# Fitting a nanobody to an acidic helical surface

A surface rich in carboxylates poses a chemical problem: each acid that a binder covers loses contact with water and needs a polar partner in exchange, while the nonpolar patches in between need close packing. The target here, a DUF1465 family protein from Erythrobacteraceae, presented such a mixture on its helices.

Target sequence: MPTRDINCEIIEELYSQALVLADDARTVFDLRRTDTAVQPDDLTRVALSIEGLRTTTRLMHVLAWLLNQRAYRSGELSAGQLARSGRLPDEPPADADNLALLEPATRALIEEGEALHARVARLDREWRANAGEPPVEELRGRITAAFARG

Starting nanobody: QVQLQESGGGLVQAGGSLRLSCAASGRTISNYNMGWFRKAPGKEREFVAAITRLSGSTYYADSVKGRFAFSRDNAKNTVYLQMNSLKPEDTAVYYCVAVKRIRILFSDASSYDYWGQGTQVTVSS

A model of the two together, with the target as the first chain:
């Protein structure tokens, strides 16, 4: 299975998406401005606060995971260091009752954050499962192997 | 960069249905958030529908909720807008739109980088 070039493209695309979502989340869930300017009922304010924290947390975990992957591919982390990095933390799903109180664009942001987190979680599980097999050595350029092929 | 080509527009009587298609080329649509906007004579472009890249959730303008359905077929690299119970006020040029990155203002035309040439939908009374 070709893993290196395709995985690099996957990581960079996910990282780009995560940065955009994180910037949007900061704008939407900035409590210092939103609480002062808006008069939603108490349930809506609580829903926004709860789901904002969950969304920000999901994105922070995703970004940390992606940064570790990028550091490995740049040579800053070894394969062993990457393998010992923590798994992507689970996060509770958004509460459907809370989402029903939120504006459609805010709901969409939360759902996209969940989808991104779920996609990264699947990659984390798959890539850790592959690392549990005896590793295919990154020694394809070994003199012995090169000479054996000719 | 993705190129978008709409089709399926035409003349239809009020209460009728049409299905718009938007075929993409140059890139796969699985990497894009997609939408539909429309422009009626004398009016600004108006958000119709969006479908998000990652979750596939659909969002609709209030004026079309319950009547229009937006769907994505990644295998055919095409998105569809099923328009039912059409009204004369739905008459407009409909534009398929795409953006690789998602913004919280998916209903804002400035969020989309790529635009089709449009297809005319005319609903007679």
């Amino acid at each position: 299975m070709p893993t290196r070039d395709i995985n690099c493209e996957i990581i960079e695309e996910l990282y780009s998406q995560a940065l955009v979502l994180a910037d949007d989340a900061r704008t939407v869930f900035d409590l210092r401005r939103t609480d002062t300017a808006v008069q939603p009922d108490d349930l809506t304010r609580v829903a926004l606060s709860i789901e904002g924290l969950r969304t920000t947390t999901r994105l922070m975990h995703v970004l940390a995971w992606l940064l570790n992957q990028r550091a490995y591919r740049s040579g800053e982390l070894s394969a062993g260091q990457l393998a010992r990095s923590g798994r992507l933390p689970d996060e509770p799903p958004a509460d459907a009752d809370n989402l029903a109180l939120l504006e459609p664009a805010t709901r969409a942001l939360i759902e996209e954050g969940e989808a991104l987190h779920a996609r990264v979680a699947r990659l984390d599980r798959e890539w850790r499962a592959n690392a549990g097999e005896p590793p295919v050595e990154e020694l394809r350029g070994r003199i012995t192997a090169a000479f054996a092929r000719g | 960069q993705v190129q978008l080509q709409e089709s399926g527009g035409g003349l239809v009587q009020a209460g009728g249905s049409l299905r718009l298609s938007c075929a993409a080329s140059g890139r796969t649509i699985s990497n894009y958030n997609m939408g539909w906007f429309r422009k009626a004579p004398g009016k600004e472009r108006e958000f119709v529908a969006a479908i998000t890249r990652l979750s596939g959730s659909t969002y609709y303008a209030d004026s079309v909720k319950g009547r229009f359905a937006f769907s994505r077929d990644n295998a055919k690299n095409t998105v569809y807008l099923q328009m039912n119970s059409l009204k004369p006020e739905d008459t407009a040029v409909y534009y398929c739109v795409a953006v690789k990155r998602i913004r919280i203002l998916f209903s804002d035309a400035s969020s989309y980088d790529y635009w089709g040439q449009g297809t005319q939908v005319t609903v007679s009374s």

Residues are numbered sequentially along each chain, without an antibody numbering scheme. All structures and binding outcomes were computed, and none was measured. Each round modified the best design so far and was compared with it.

## CDR2 beside the target's glutamate

The first swap, S55W, lowered predicted affinity. The binder's S55 had hydrogen-bonded to target E112 through both backbone and hydroxyl. The variant could not be placed reliably, but tryptophan's large ring may have crowded this close approach.

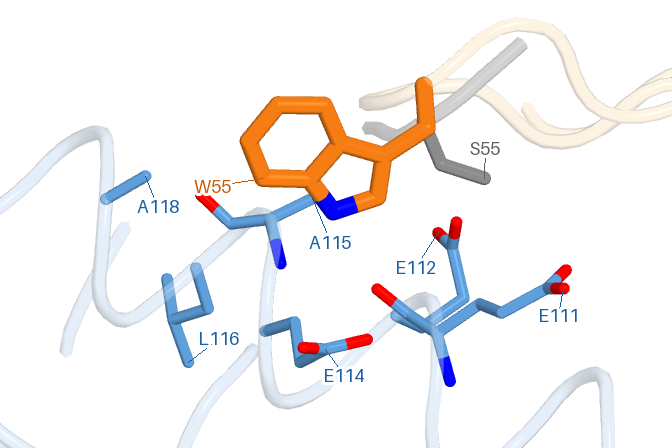
S55W overlaid on the earlier pose, with the old side chain gray, the new one orange, and target residues including E111, E112 and A115 blue. These views use one predicted model apiece and draw its polar contacts as dashes; only those that persist from model to model count as bonds in the text.

With S55I, predicted affinity was also lower. Isoleucine lacks the hydroxyl and branches next to the backbone, which could have obstructed the approach to target E112, although the pose was uncertain.

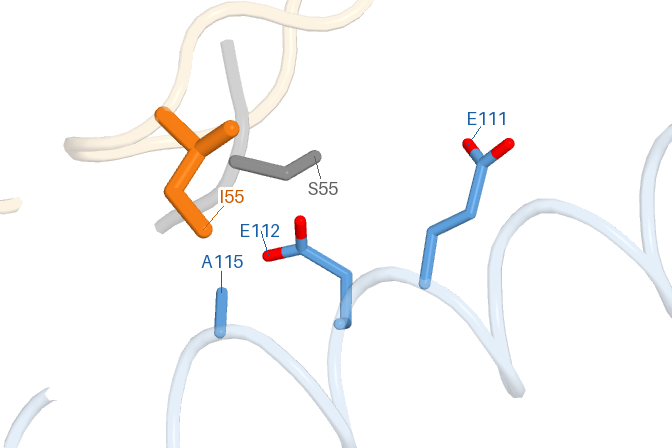
S55I superimposed on the earlier pose, beside target E111, E112 and A115.

S55N likewise reduced predicted affinity and gave no dependable pose. Asparagine can donate hydrogen bonds, so polarity alone seemed insufficient. All three replacements were larger than serine, suggesting limited room.

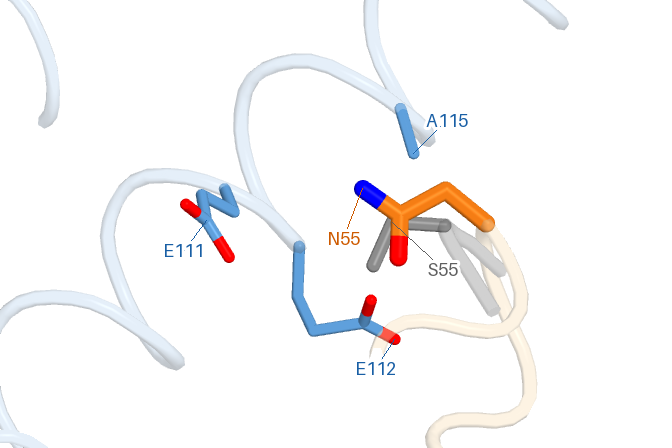
S55N in the earlier pose, with target E111, E112 and A115.

## CDR3 along the helices

Predicted affinity fell with R101L. The binder's arginine had packed against target V20, and the variant's placement was unclear. Leucine kept nonpolar character but gave up reach and positive charge, both plausibly useful near target D23 and D24.

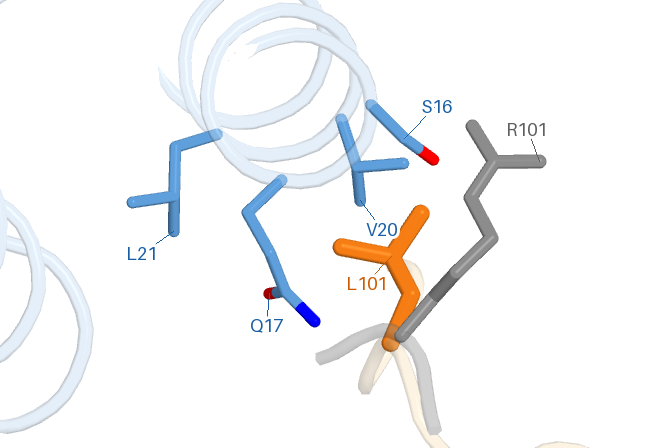
R101L laid onto the earlier pose, near target Q17, V20 and L21.

The F106L swap lowered predicted affinity too. The binder's phenylalanine had rested on target P104 and A105. Leucine may have fitted that patch less well in this arrangement, but no trustworthy pose was available to show it.

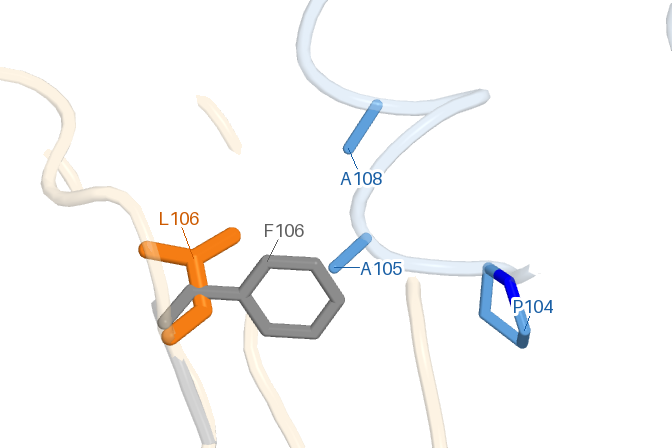
F106L overlaid on the earlier pose, facing target P104, A105 and A108.

## The start of CDR2

L54H gave lower predicted affinity. The binder's L54 had packed on target L116 while its backbone bonded to E112. The new pose was unreliable, but a polar imidazole was probably a poorer partner for the target's leucine.

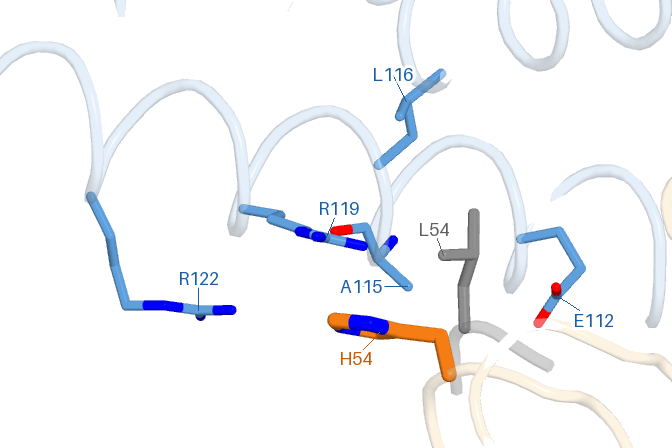
L54H in the earlier pose, near target E112, L116 and R119.

After T52Y, predicted affinity again dropped. The binder's threonine had both touched and hydrogen-bonded to target E112. Tyrosine carries its hydroxyl much farther from the backbone and probably could not reproduce that geometry, though its placement remained unresolved. The starting nanobody was still the best design so far.

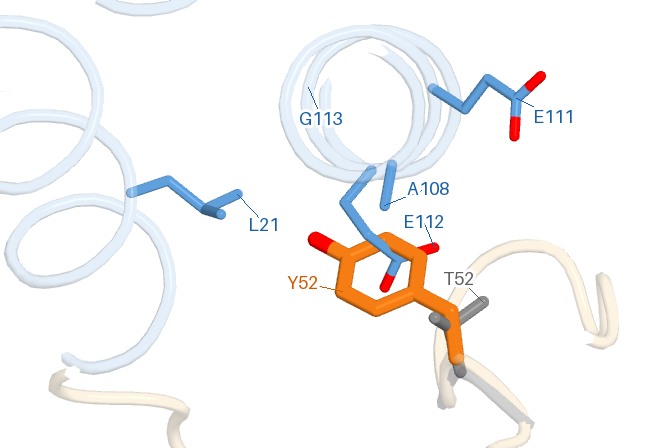
T52Y superimposed on the earlier pose, among target L21, A108, E111 and E112.

## The middle of CDR3

L105H raised predicted affinity and was carried forward. The binder's leucine had made no consistent contact, and histidine only grazed target A105. The larger changes lay elsewhere: binder N31 gained a hydrogen bond to target Q17, R53 bonded to the Q17 backbone, and R101 packed on D23. Binder R53 also lost its salt bridge to target E13 but escaped the like charge of R119. The benefit therefore appeared indirect, perhaps from a reseating of the loops.

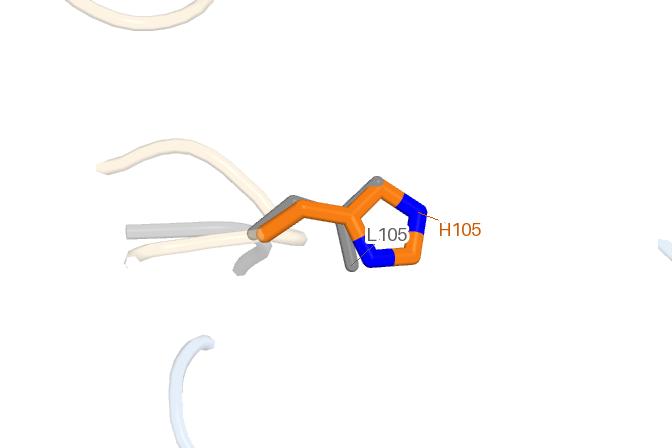
L105H with the old binder laid onto the new pose, and no target residue near enough to draw.

Predicted affinity was lower with R103L. The binder's R103, originally in a salt bridge with target D24, now only brushed D24 and A105. Those faint contacts did little to explain the result, and the variant had no convincing pose.

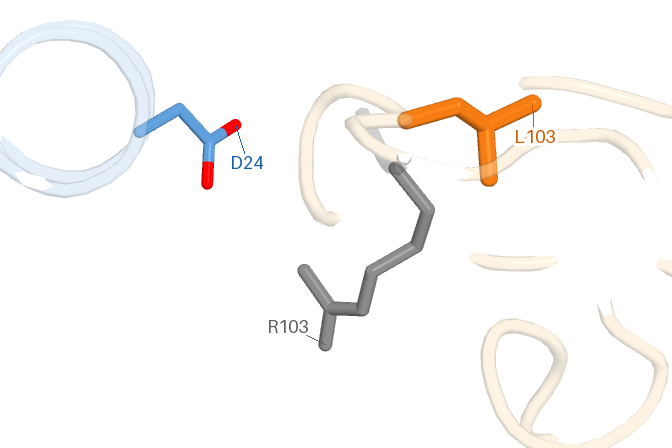
R103L beside target D24.

I102V lowered predicted affinity sharply. The binder's isoleucine had packed among target A105, A108, L109 and E112, with its backbone bonded to D24. Valine is only one carbon smaller, yet the complex could no longer be modelled with confidence, suggesting that this site needed close filling.

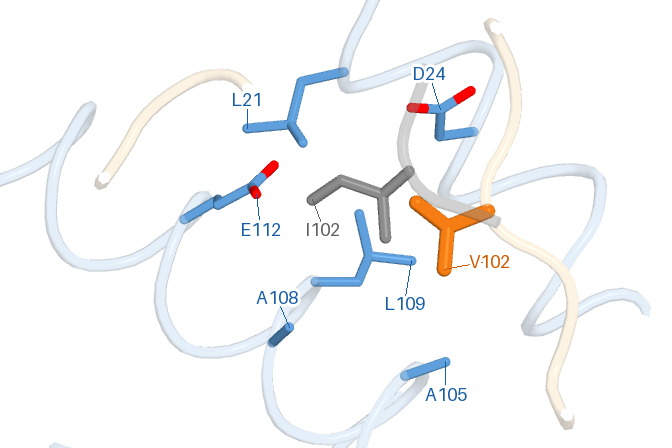
I102V among target D24, A105, A108, L109 and E112.

With F106S, predicted affinity rose, and the swap was kept alongside L105H. The binder's ring had packed on target A105 and A108, whereas serine made no lasting contact. Binder I104 gained packing on P104 and A108, while the bonds to Q17 and the D23 contact acquired with L105H disappeared. Removing bulk may have let the loop settle differently. The earlier leucine had retained much of that bulk, although it was also tried without H105.

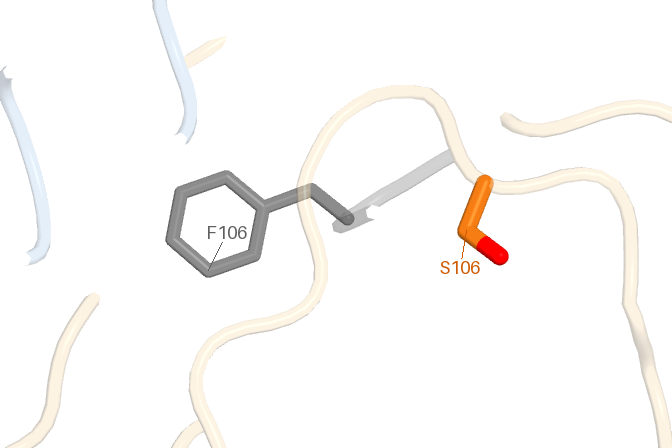
F106S with the old binder overlaid on the new pose, where no target residue lies close enough to appear.

## CDR1 and the neighbouring loops

N31F produced a large drop in predicted affinity. Phenylalanine touched target E13, as the binder's asparagine had. Elsewhere, binder R53 lost its backbone bond to E112, R101 left V20, and I104 left P104. A bulky ring at this polar edge may have displaced the other loops.

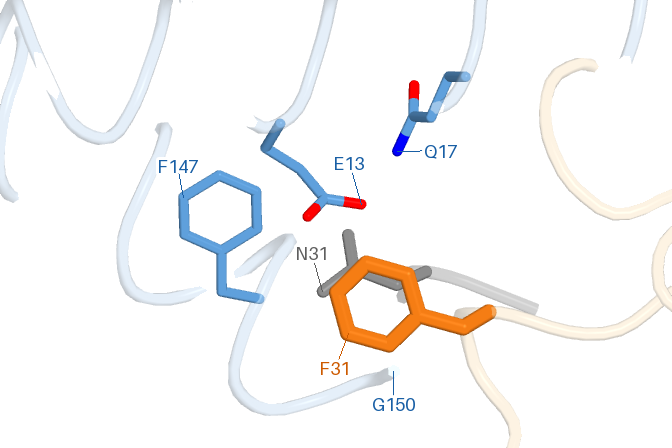
N31F near target E13 and Q17.

The next round combined R53K/S55A/R103L, and predicted affinity was much higher. Binder K53 preserved arginine's packing on target Q17 and its backbone bond to E112. Binder A55 gave up the hydroxyl bond to E112 but kept the backbone bond and packed on E111, consistent with small size mattering more than a hydroxyl. Binder L103 only skimmed A105.

Nearby, binder S57 gained packing on target A108 and Y59 on A105, although Y59 lost its bond to E111 and the T52–E112 and I104–P104 packing contacts disappeared. All three swaps were carried forward, and none could be credited separately. R103L had lowered predicted affinity on an earlier background, so its effect either depended on context or was outweighed.

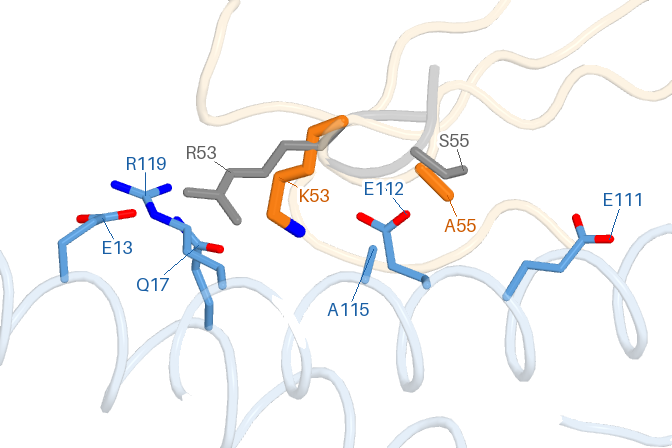
R53K and S55A with target Q17, E111, E112 and A115.

N31I/S57G/L103I left predicted affinity far lower. Binder I31 still touched target E13 but could not make the hydrogen bond to Q17 that N31 had by then regained. Glycine removed S57's packing on A108 and its bond to E111, while I103 made no persistent contact. Binder Y59 also left A105, though T52 gained packing on E112 and I102 on A108. The lost polar contacts were a plausible cost, but the swaps could not be separated.

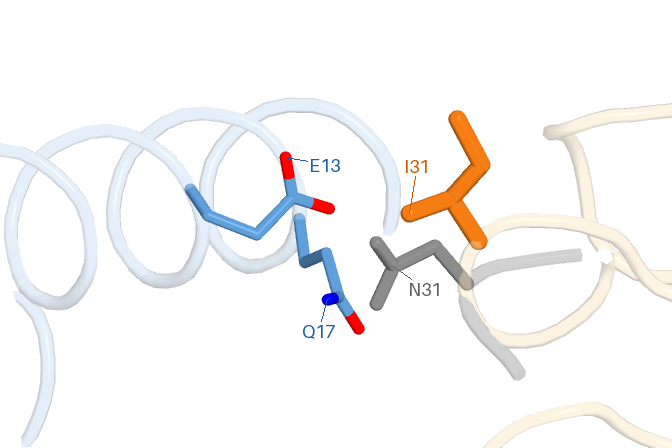
N31I beside target E13 and Q17.

For N31D, predicted affinity was essentially unchanged, and the binder retained asparagine. Aspartate lost the packing on target E13 and the bond to Q17, and put a negative charge near E13. These contacts did not explain the tolerance, which suggested that the Q17 bond was dispensable and that a small polar residue was enough.

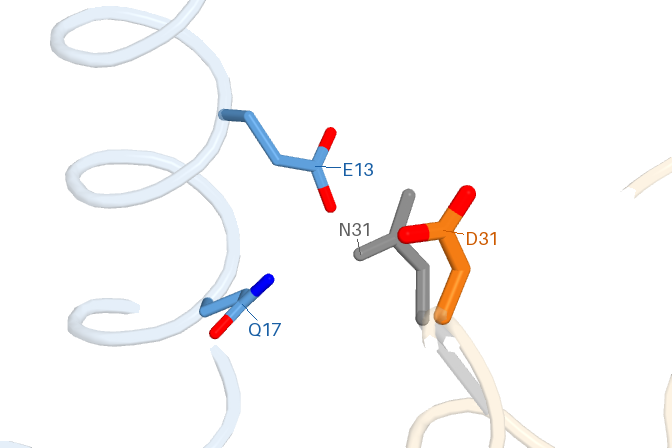
N31D next to target E13 and Q17.

Predicted affinity fell steeply with N33D/K53R/A55S, and no reliable pose emerged. Two swaps restored the binder's original residues where K53 and A55 had packed on target Q17 and E111. The third placed an acid where N33 had lightly touched target E112. Charge repulsion, the reversions, or both could have been responsible.

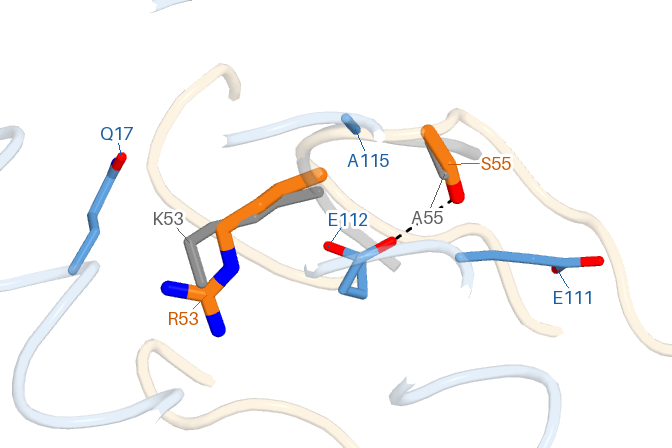
K53R and A55S near target Q17, E111, E112 and A115.

## Across CDR2

L54I/S57L/Y59F gave much lower predicted affinity. Binder I54 kept leucine's contacts and added packing on target Q17 and a backbone bond to R119. However, L57 could only pack on A108 and E111, losing serine's hydrogen bond, and F59 retained A108 but left P104 and A105. Binder T52 gained packing on E112, while K53 lost Q17, A55 lost E111 and I102 lost E112. The added contacts apparently did not compensate, though no single swap could be blamed.

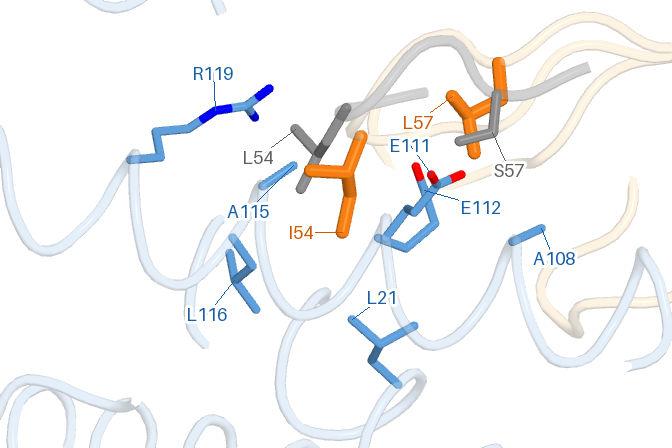
L54I and S57L among target A108, E111, E112, L116 and R119.

## The assembled interface

The best design overall carried R53K/S55A/R103L/L105H/F106S. Its predicted affinity was far higher than that of the starting nanobody, and its interface was modelled with confidence.

Final nanobody: QVQLQESGGGLVQAGGSLRLSCAASGRTISNYNMGWFRKAPGKEREFVAAITKLAGSTYYADSVKGRFAFSRDNAKNTVYLQMNSLKPEDTAVYYCVAVKRILIHSSDASSYDYWGQGTQVTVSS

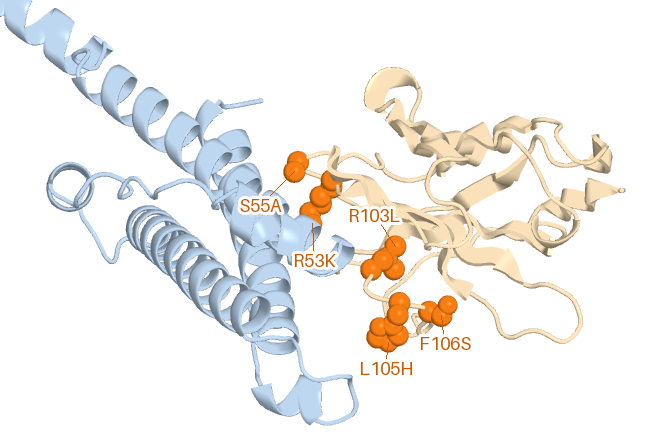
The final complex, with the target pale blue, the binder pale orange, and side chains that differ from the start shown as orange spheres.

The predictions favored a compact CDR2 around target E112, which was held by binder T52 and the backbones of K53, L54 and A55. They supported a small residue at binder position 55, leucine at 54 against target A115 and L116, serine at 57 bonding to E111, and tyrosine at 59 over P104, A105 and A108. Support for K53, A55, S57 and Y59 came from combined swaps.

In the binder's CDR3, the predictions favored arginine at 101, which finally formed salt bridges with target D23 and D24, and isoleucine at 102, packed on L109 with its backbone bonded to D24. Binder I104 covered target V28 but was never varied. Polar residues at binder positions 105 and 106 were favored despite making little contact.

The predictions argued against bulk at binder positions 31, 52 and 55, histidine at 54, loss of the arginine at 101, and shortening of I102. More tentatively, they discouraged adding an acid beside target E112 or removing the hydrogen-bond donor that faced E111.